A minibinder for a Pseudomonadaceae peptidase-domain protein

A tyrosine, perched on a short helix just beyond a run of leucines and prolines, is the most distinctive residue of this site. It belongs to a Peptidase S24/S26A/S26B/S26C domain-containing protein from Pseudomonadaceae, and the sequence used may be just one domain of it. Nothing here was measured: structures and outcomes alike come from computational prediction.

Target: MKEVESLHQKKKYALSNLTVGGRVRCPKSAQPSPSAYAITAEGDCLLPEYKSGDIMVFDPEKPPELGDLVVIWWKDETIQPLIKRLLLPLPPKKYWEAGGEAQMAICVEMLNPPETFIIKTSDVTAVHKVIHVIRT

Starting binder, 83 residues: QLLALFPSASSALKAETKEALKELFDFVERLKEAIEKIKKENSNVDPSIVEKYEKFAKKWAKIAKEEYEELKKKEEEKKKKKQ

Folding the sequences together gives this model.
Amino acid sequence: MKEVESLHQKKKYALSNLTVGGRVRCPKSAQPSPSAYAITAEGDCLLPEYKSGDIMVFDPEKPPELGDLVVIWWKDETIQPLIKRLLLPLPPKKYWEAGGEAQMAICVEMLNPPETFIIKTSDVTAVHKVIHVIRT
Amino acid sequence: QLLALFPSASSALKAETKEALKELFDFVERLKEAIEKIKKENSNVDPSIVEKYEKFAKKWAKIAKEEYEELKKKEEEKKKKKQ
Repeated sequence: MKEVESLHQKKKYALSNLTVGGRVRCPKSAQPSPSAYAITAEGDCLLPEYKSGDIMVFDPEKPPELGDLVVIWWKDETIQPLIKRLLLPLPPKKYWEAGGEAQMAICVEMLNPPETFIIKTSDVTAVHKVIHVIRT
Repeated sequence: QLLALFPSASSALKAETKEALKELFDFVERLKEAIEKIKKENSNVDPSIVEKYEKFAKKWAKIAKEEYEELKKKEEEKKKKKQ
């Protein structure tokens, strides 16, 4: 068994908001729902504004608005989730599986360098809003 | 919302379709507004990317309109059959 695969899988699934090292405190003003969770940001190139070690709190029950940071979860669970800024409204979820001429897209922005990405909704299982960031 | 006012079983299907169409139209309108804001601010977006977004908005508007016309046609057919 490879040590790297164990760490990769553990890192991917152990980044749940409430299972590693105890609970994460979110300010009352952010009004986290019971479904809110946290992930520790990892990597040097995630966002210019946030660094590896910052803890991001997401809330699936809060609809993303334009300009929000969002996490994008892929249907392929082996692909690392993306954290980007939402540029255009999310299409209705019931049309995310549409293909061909009806293919819907999610449009997001990388902050540094500024660059726009278009993501097929058919590749995505969820998009969740960042409601709070704990700087470390 | 007065969702409890369904006149028939076929109305339940139409209400579901009407709600889906309303969501699609609302999305298209919000998409057009967001594109106009990006064009006005012109800060981080390449013009070729703006053109892609406008094409997406037109395509989704066309799909929504076609679905609306099909639903309207079916409703007219049902009214004639009942009379």

The binder's second helix lies along the target's L88 to P92 loop and reaches K94 and the tyrosine, Y95. Its third helix covers the target's E101 to M104 loop and the strand residues C107, T116 and I118. Each step mutates the template, meaning the best design so far, and is judged against it. All mutations are in the binder.

Step 1. R30Q+E67Q removes a charge from each of these helices. R30 rests against target P89, while E67 only grazes Y95. Provided both mutations are present, the binder's hold is predicted to loosen, so the template stays. Q30 still reaches P89, but Q67 has no regular partner and the binder shifts. Either lost charge could be responsible.

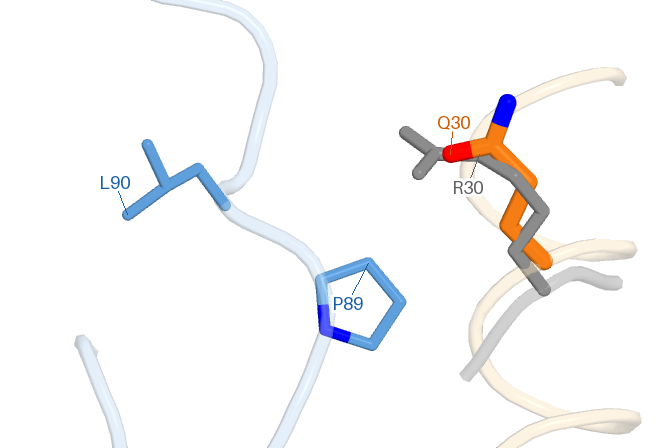
R30Q beside target P89 and L90, with the old side chain gray, the new one orange and the target's residues blue. The close-ups each come from a single predicted structure, whose polar contacts are dashed; the description keeps to bonds found in a majority of the models.

Step 2. L24T+L31Y replaces two leucines of helix 2, which touch target Y95 and L88 respectively. With this pair in place, the target is engaged far worse in the prediction, and we discard it. The model cannot place the binder with confidence. Threonine may be too short and polar to cover the tyrosine ring, or Y31 too bulky beside L88.

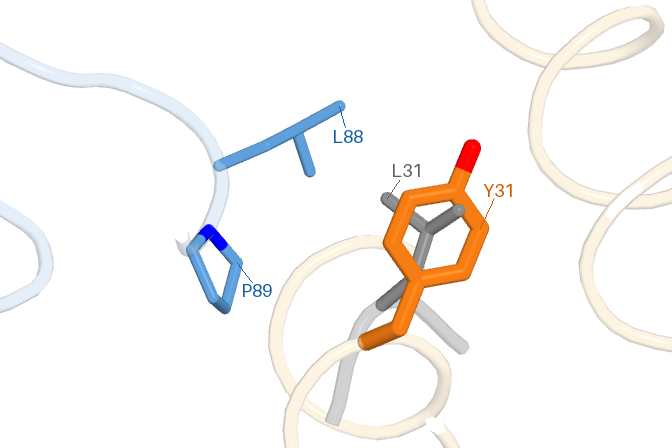
L31Y with target L88 and P89.

Step 3. K59D+E67D puts two aspartates on helix 3, where K59 lies against target E101 and E67 brushes Y95. Binding-wise, the variant is predicted to be impaired, and it is dropped. Neither aspartate keeps a steady contact, the binder moves, and its I63 leaves target A102. An acid near E101 may be repelled, and D67 may be too short to reach the tyrosine.

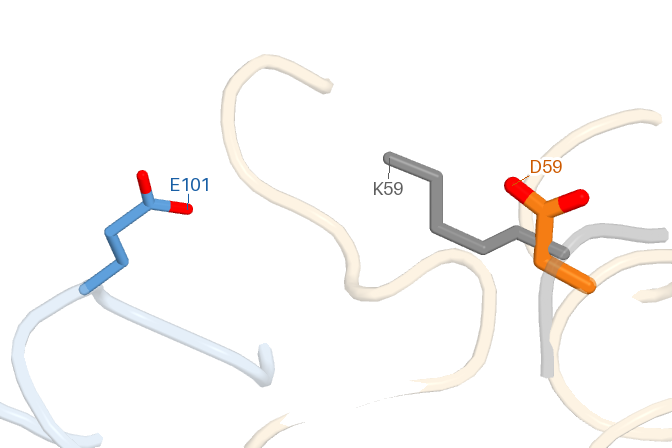
K59D near target E101.

Step 4. K52R+E67K changes the lysine that leans on target I118 and reverses the charge at the edge of Y95. With both present, the modelled hold loosens, and the template is unchanged. R52 hardly reaches I118 and K67 finds no partner, although the repositioned binder brings F56 against target M104. Every replacement of E67 so far has accompanied a setback, which suggests the glutamate matters, but it has never been changed alone.

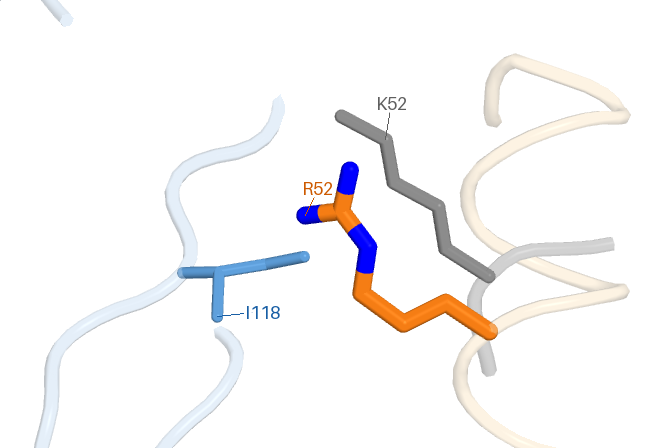
K52R next to target I118.

Step 5. A20Q lengthens a helix 2 residue whose contact with target Y95 is a backbone hydrogen bond. With Q20 in place, the target is expected to be engaged less well, so the alanine stays. Q20 now hydrogen bonds to target K94, as does the backbone of binder K14, and W60 meets Y95. But the binder settles differently and I63 loses target A102. Apparently a neutral hydrogen bond here does not pay for the rearrangement.

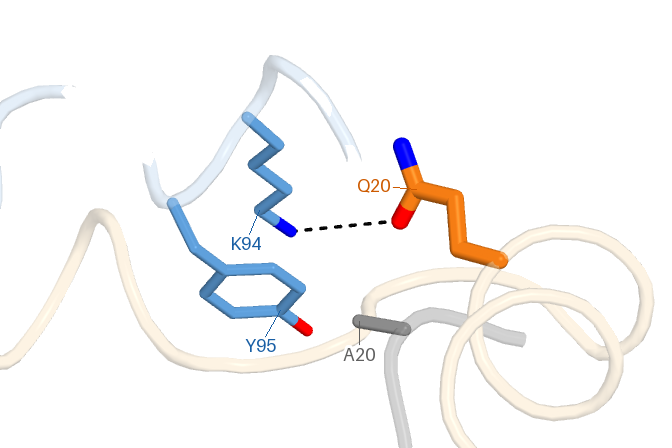
A20Q with target K94 and Y95.

Step 6. F27A+F56R removes two aromatic rings: F27 spreads across target P89, L90, P91 and P92, and F56 sits against I118. Predicted binding is severely impaired, and the pair is rejected. No reliable arrangement of the complex emerges. Proline rings make good partners for an aromatic face, which alanine cannot supply, and arginine brings charge to a greasy patch. Either could account for the loss.

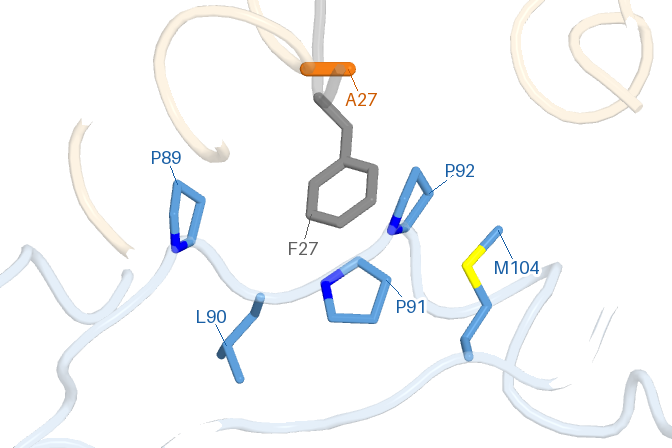
F27A, superposed on the template's pose, with target P89 to P92 and M104.

Step 7. L31I+N44Y alters the leucine against target L88 and a loop asparagine that touches P114. Given these two mutations, the hold is predicted to loosen greatly, and neither is kept. The binder's position becomes uncertain, leaving no contacts to interpret. Isoleucine branches close to the backbone and may fit poorly in this helix, or the tyrosine may crowd the edge of the site.

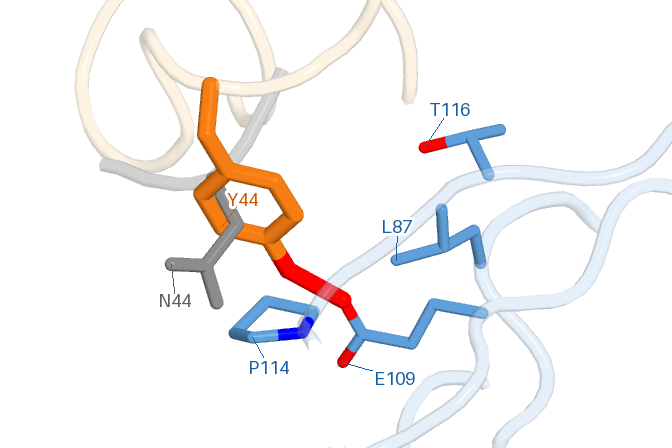
N44Y among target L87, E109, P114 and T116.

Step 8. E23L+A34K changes two positions on helix 2. E23 touches target P92 and forms a salt bridge with K94, and A34 sits against P89. With the pair in place, computed engagement is far poorer, and the template stands. The model offers no trustworthy docking. Leucine cannot make the salt bridge, and a long, charged lysine may not fit where a methyl group met the proline.

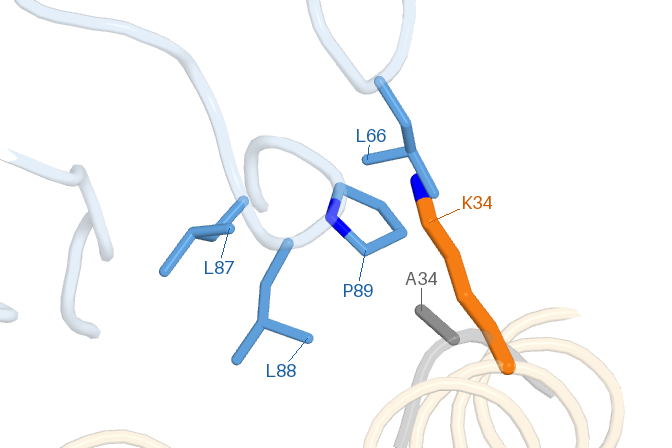
A34K, superposed on the template's pose, with target L66, L87, L88 and P89.

Step 9. L24F puts a ring in place of the leucine against target Y95. For binding, the variant is predicted to be impaired, so L24 remains. The complex is no longer confidently placed. Since this mutation comes alone, we can say that being hydrophobic is not enough here; the space beside Y95 probably suits leucine's size and shape.

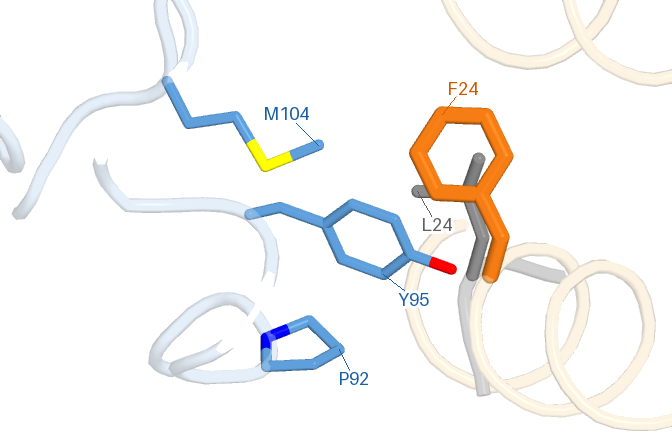
L24F with target P92, Y95 and M104.

Step 10. F56M trades the ring against target I118 for a flexible, unbranched side chain. Provided M56 is present, the hold is predicted to tighten greatly, and this becomes the template. M56 nestles against target A105, and contacts appear elsewhere: binder A15 with Y95, L24 with M104, and I35 with L88. I infer that methionine, still nonpolar but more adaptable than the ring, lets both helices seat more closely.

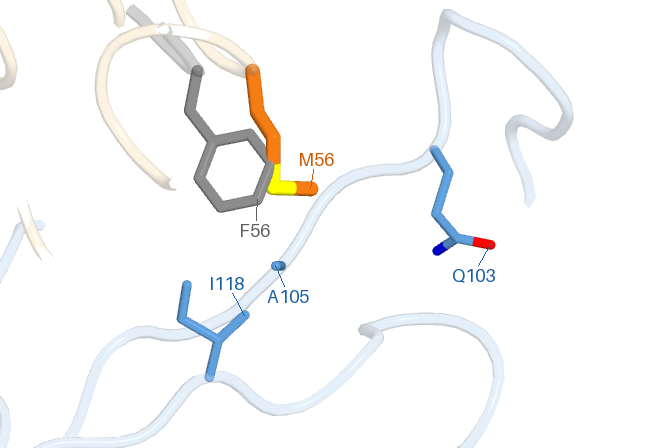
F56M with target Q103, A105 and I118.

Step 11. L31M+W60Y changes the leucine on target L88 and a tryptophan that now covers A102, Q103 and M104, hydrogen bonding to the Q103 backbone. With both in place, the target is engaged better in the model, and the pair joins the template. M31 keeps L88, while Y60 stays on M104 and hydrogen bonds to the A105 backbone. This comes despite losing the A15 and L24 contacts just gained and the salt bridge from binder E23 to target K94. The tyrosine's new bond or methionine's flexibility may help, but we cannot divide the credit.

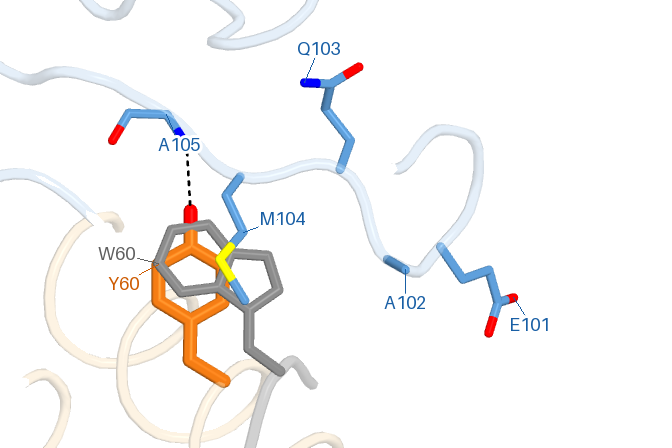
W60Y along target E101 to A105.

Step 12. F27W+K59P enlarges the ring on the target's proline-rich loop and replaces a lysine now hydrogen bonded to the Q103 backbone. Binding-wise, the prediction is of severe impairment, and both are discarded. W27 hydrogen bonds to the target backbone at P89 and L90 and reaches M104, but P59 has no steady partner. The binder is displaced: M31 and I49 gain contacts, while K52 loses target I118, I63 loses A102, and Y60 loses its bond to A105. A proline distorting helix 3 is plausible, though the larger ring could also be responsible.

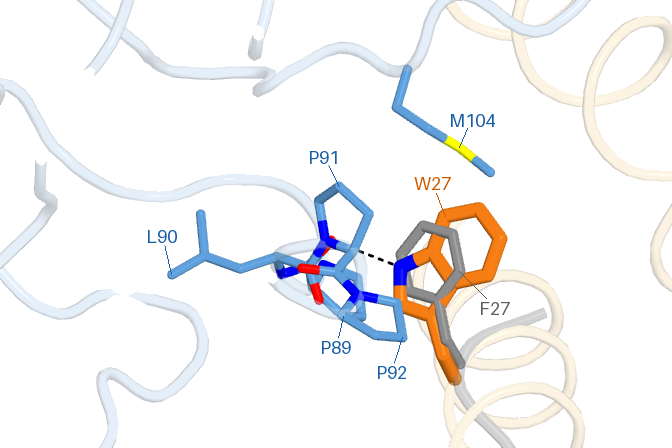
F27W against target P89 to P92 and M104.

Step 13. K59N shortens and neutralizes the same lysine, the one bonded to the backbone of target Q103. With N59 present, the predicted hold stays about the same, and the template keeps K59. The asparagine hydrogen bonds to the backbone of target E101 instead. A positive charge therefore seems dispensable, provided the side chain can still bond to this loop.

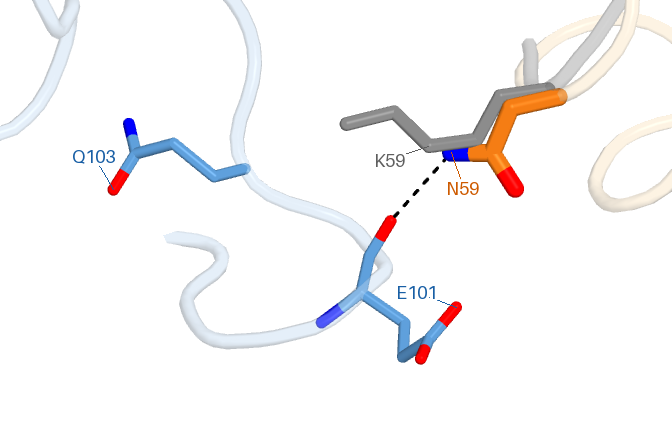
K59N with target E101 and Q103.

Step 14. I49L+Y60K changes an isoleucine that now just skims target T116, and the tyrosine that covers M104 and bonds to A105. With these in place, the target is predicted to be engaged far worse, so neither is carried forward. L49 reaches T116 and I118, and K60 stretches along Y95, A102 and M104 without the A105 bond. The binder slides, gaining contacts through F27, A34 and I38, but M31 leaves target L88 and K52 leaves I118. Losing the ring and its hydrogen bond is the likelier cause, though it is not tested alone.

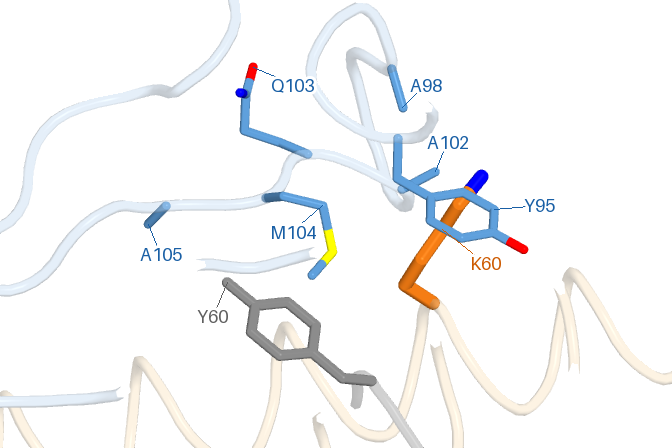
Y60K with target Y95, A98 and A102 to A105.

Step 15. L24H+I63F puts rings in place of the aliphatic residues touching target Y95 and A102. The variant's computed binding is badly impaired, and we keep the template. The model finds no convincing placement. Histidine is polar and shaped unlike leucine, consistent with the earlier trouble at position 24, and phenylalanine may be too large opposite A102.

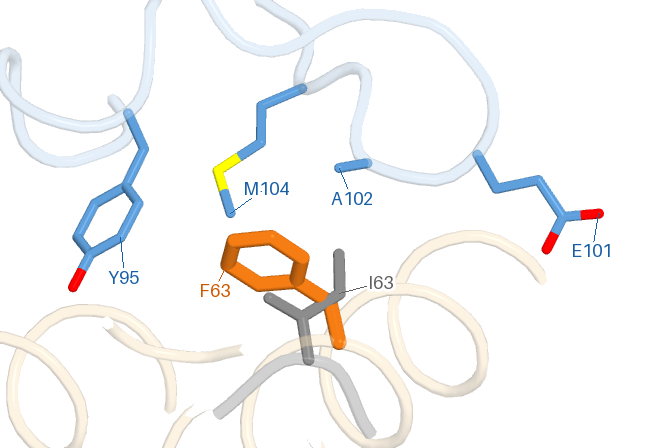
I63F, superposed on the template's pose, with target Y95, E101, A102 and M104.

Step 16. F27V+E67R shrinks the ring over the target's prolines and reverses the charge of E67, which now both lies against Y95 and hydrogen bonds to it. If both are present, the hold is expected to loosen sharply, and the pair is set aside. The binding geometry is left in doubt. Valine probably cannot span the loop, and arginine cannot accept a hydrogen bond as glutamate does.

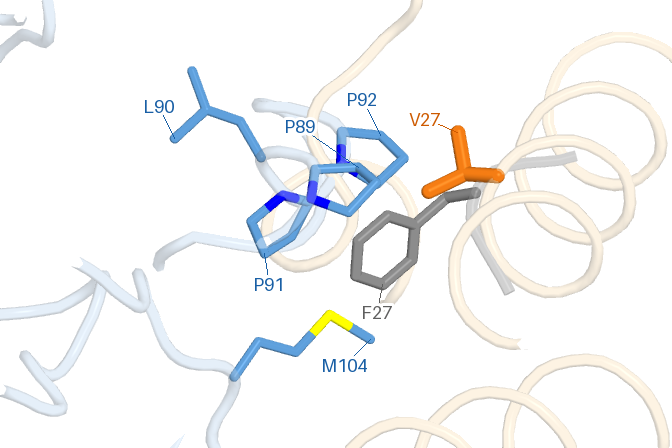
F27V, superposed on the template's pose, with target P89 to P92 and M104.

Step 17. A20E+N44H changes an alanine now touching target K94 and a loop asparagine that no longer has a regular partner. With the pair in place, the target is predicted to be engaged better, and both enter the template. E20 lies along K94 and forms a salt bridge with it, while H44 hydrogen bonds to target E109. The backbones of binder A12 and K14 also bond to K94, and L13 meets target E97. Charge pairing could explain why glutamate fares differently from the earlier glutamine, but the template has changed since, and H44 may contribute as much.

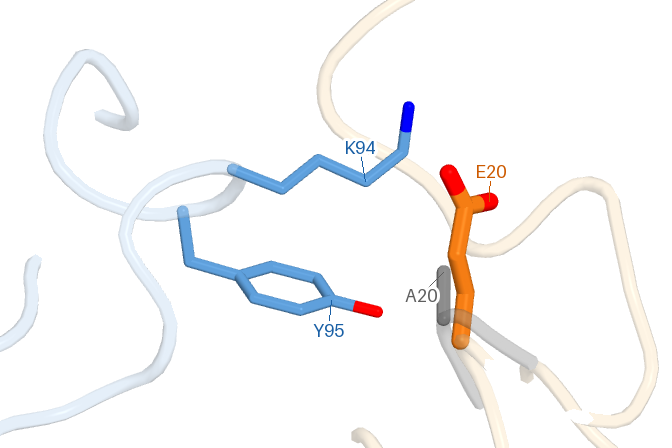
A20E with target K94 and Y95.

Step 18. Y53F removes the hydroxyl from a helix 3 ring that lies among target L87, L88, C107 and I118. Binding-wise, the variant is essentially unchanged in the prediction, so Y53 stays. F53 keeps those neighbors and adds target T116, which binder V45 gives up. The ring presumably does the work in this nonpolar patch, with little help from the hydroxyl.

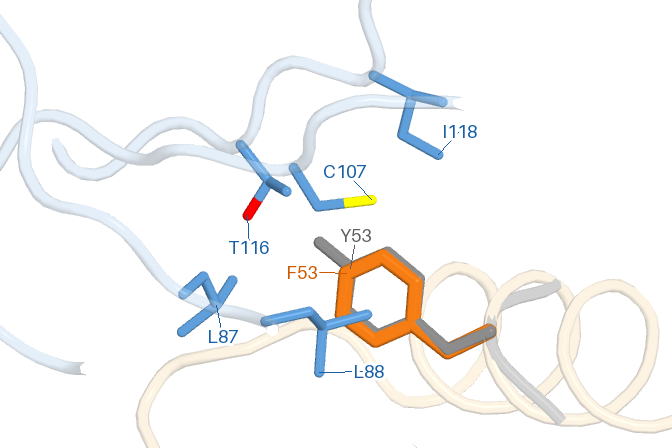
Y53F among target L87, L88, C107, T116 and I118.

Step 19. S10L places a hydrophobic residue on helix 1, where the serine has no steady contact with the target. With L10 present, the hold is predicted to remain much as it was, and the mutation is not adopted. Leucine finds no partner either, which probably explains the indifference. Binder V45 loses target T116, for no evident reason.

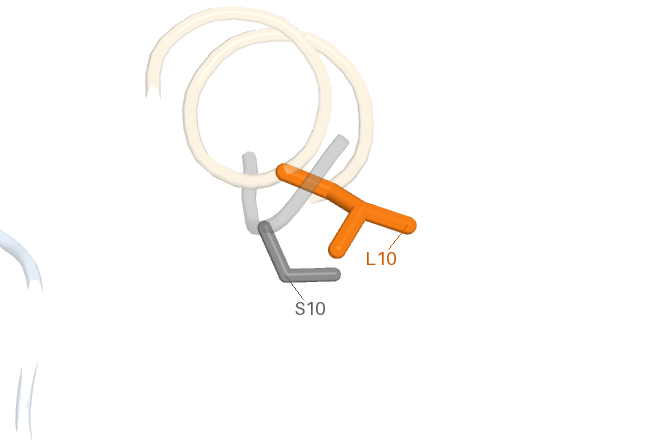
S10L, with no target residue close enough to be drawn.

The best design is the template from step 17, carrying A20E+L31M+N44H+F56M+W60Y. It is predicted to bind far better than the starting design, and its interface is modelled with confidence.

Final binder: QLLALFPSASSALKAETKEELKELFDFVERMKEAIEKIKKENSHVDPSIVEKYEKMAKKYAKIAKEEYEELKKKEEEKKKKKQ

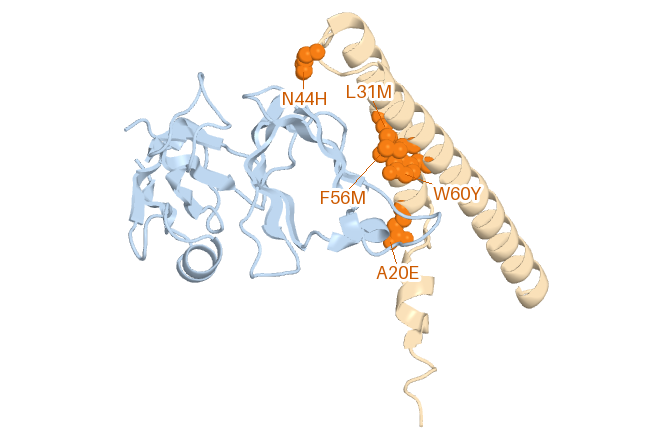
The final complex, with the target pale blue, the binder pale orange and the side chains that differ from the start as orange spheres.

For this target, the predictions favor a closely fitted nonpolar center. On binder helix 2, that means phenylalanine at 27 across target P89 to P92, leucine at 24 against Y95, and methionine at 31 against L88. On helix 3, it means tyrosine or phenylalanine at 53 over target L87, L88, C107 and I118, tyrosine at 60 covering M104 and bonding to the A105 backbone, and isoleucine at 63 against A102. The clearest gain is a flexible methionine at 56, which in the final design lies against target I118.

Around that center they favor matched polar partners: glutamate at 20 for target K94, histidine at 44 for E109, glutamate at 67 for Y95, and lysine or asparagine at 59 for the backbone of the E101 to Q103 loop. They argue against phenylalanine at 24 and glutamine at 20. On the weaker evidence of paired mutations, they also discourage small residues at 27, positive charge at 34, 56 or 60, proline within helix 3, and replacing E67. New contacts alone are a poor guide, since several variants that gain them also move the binder and are predicted to bind worse.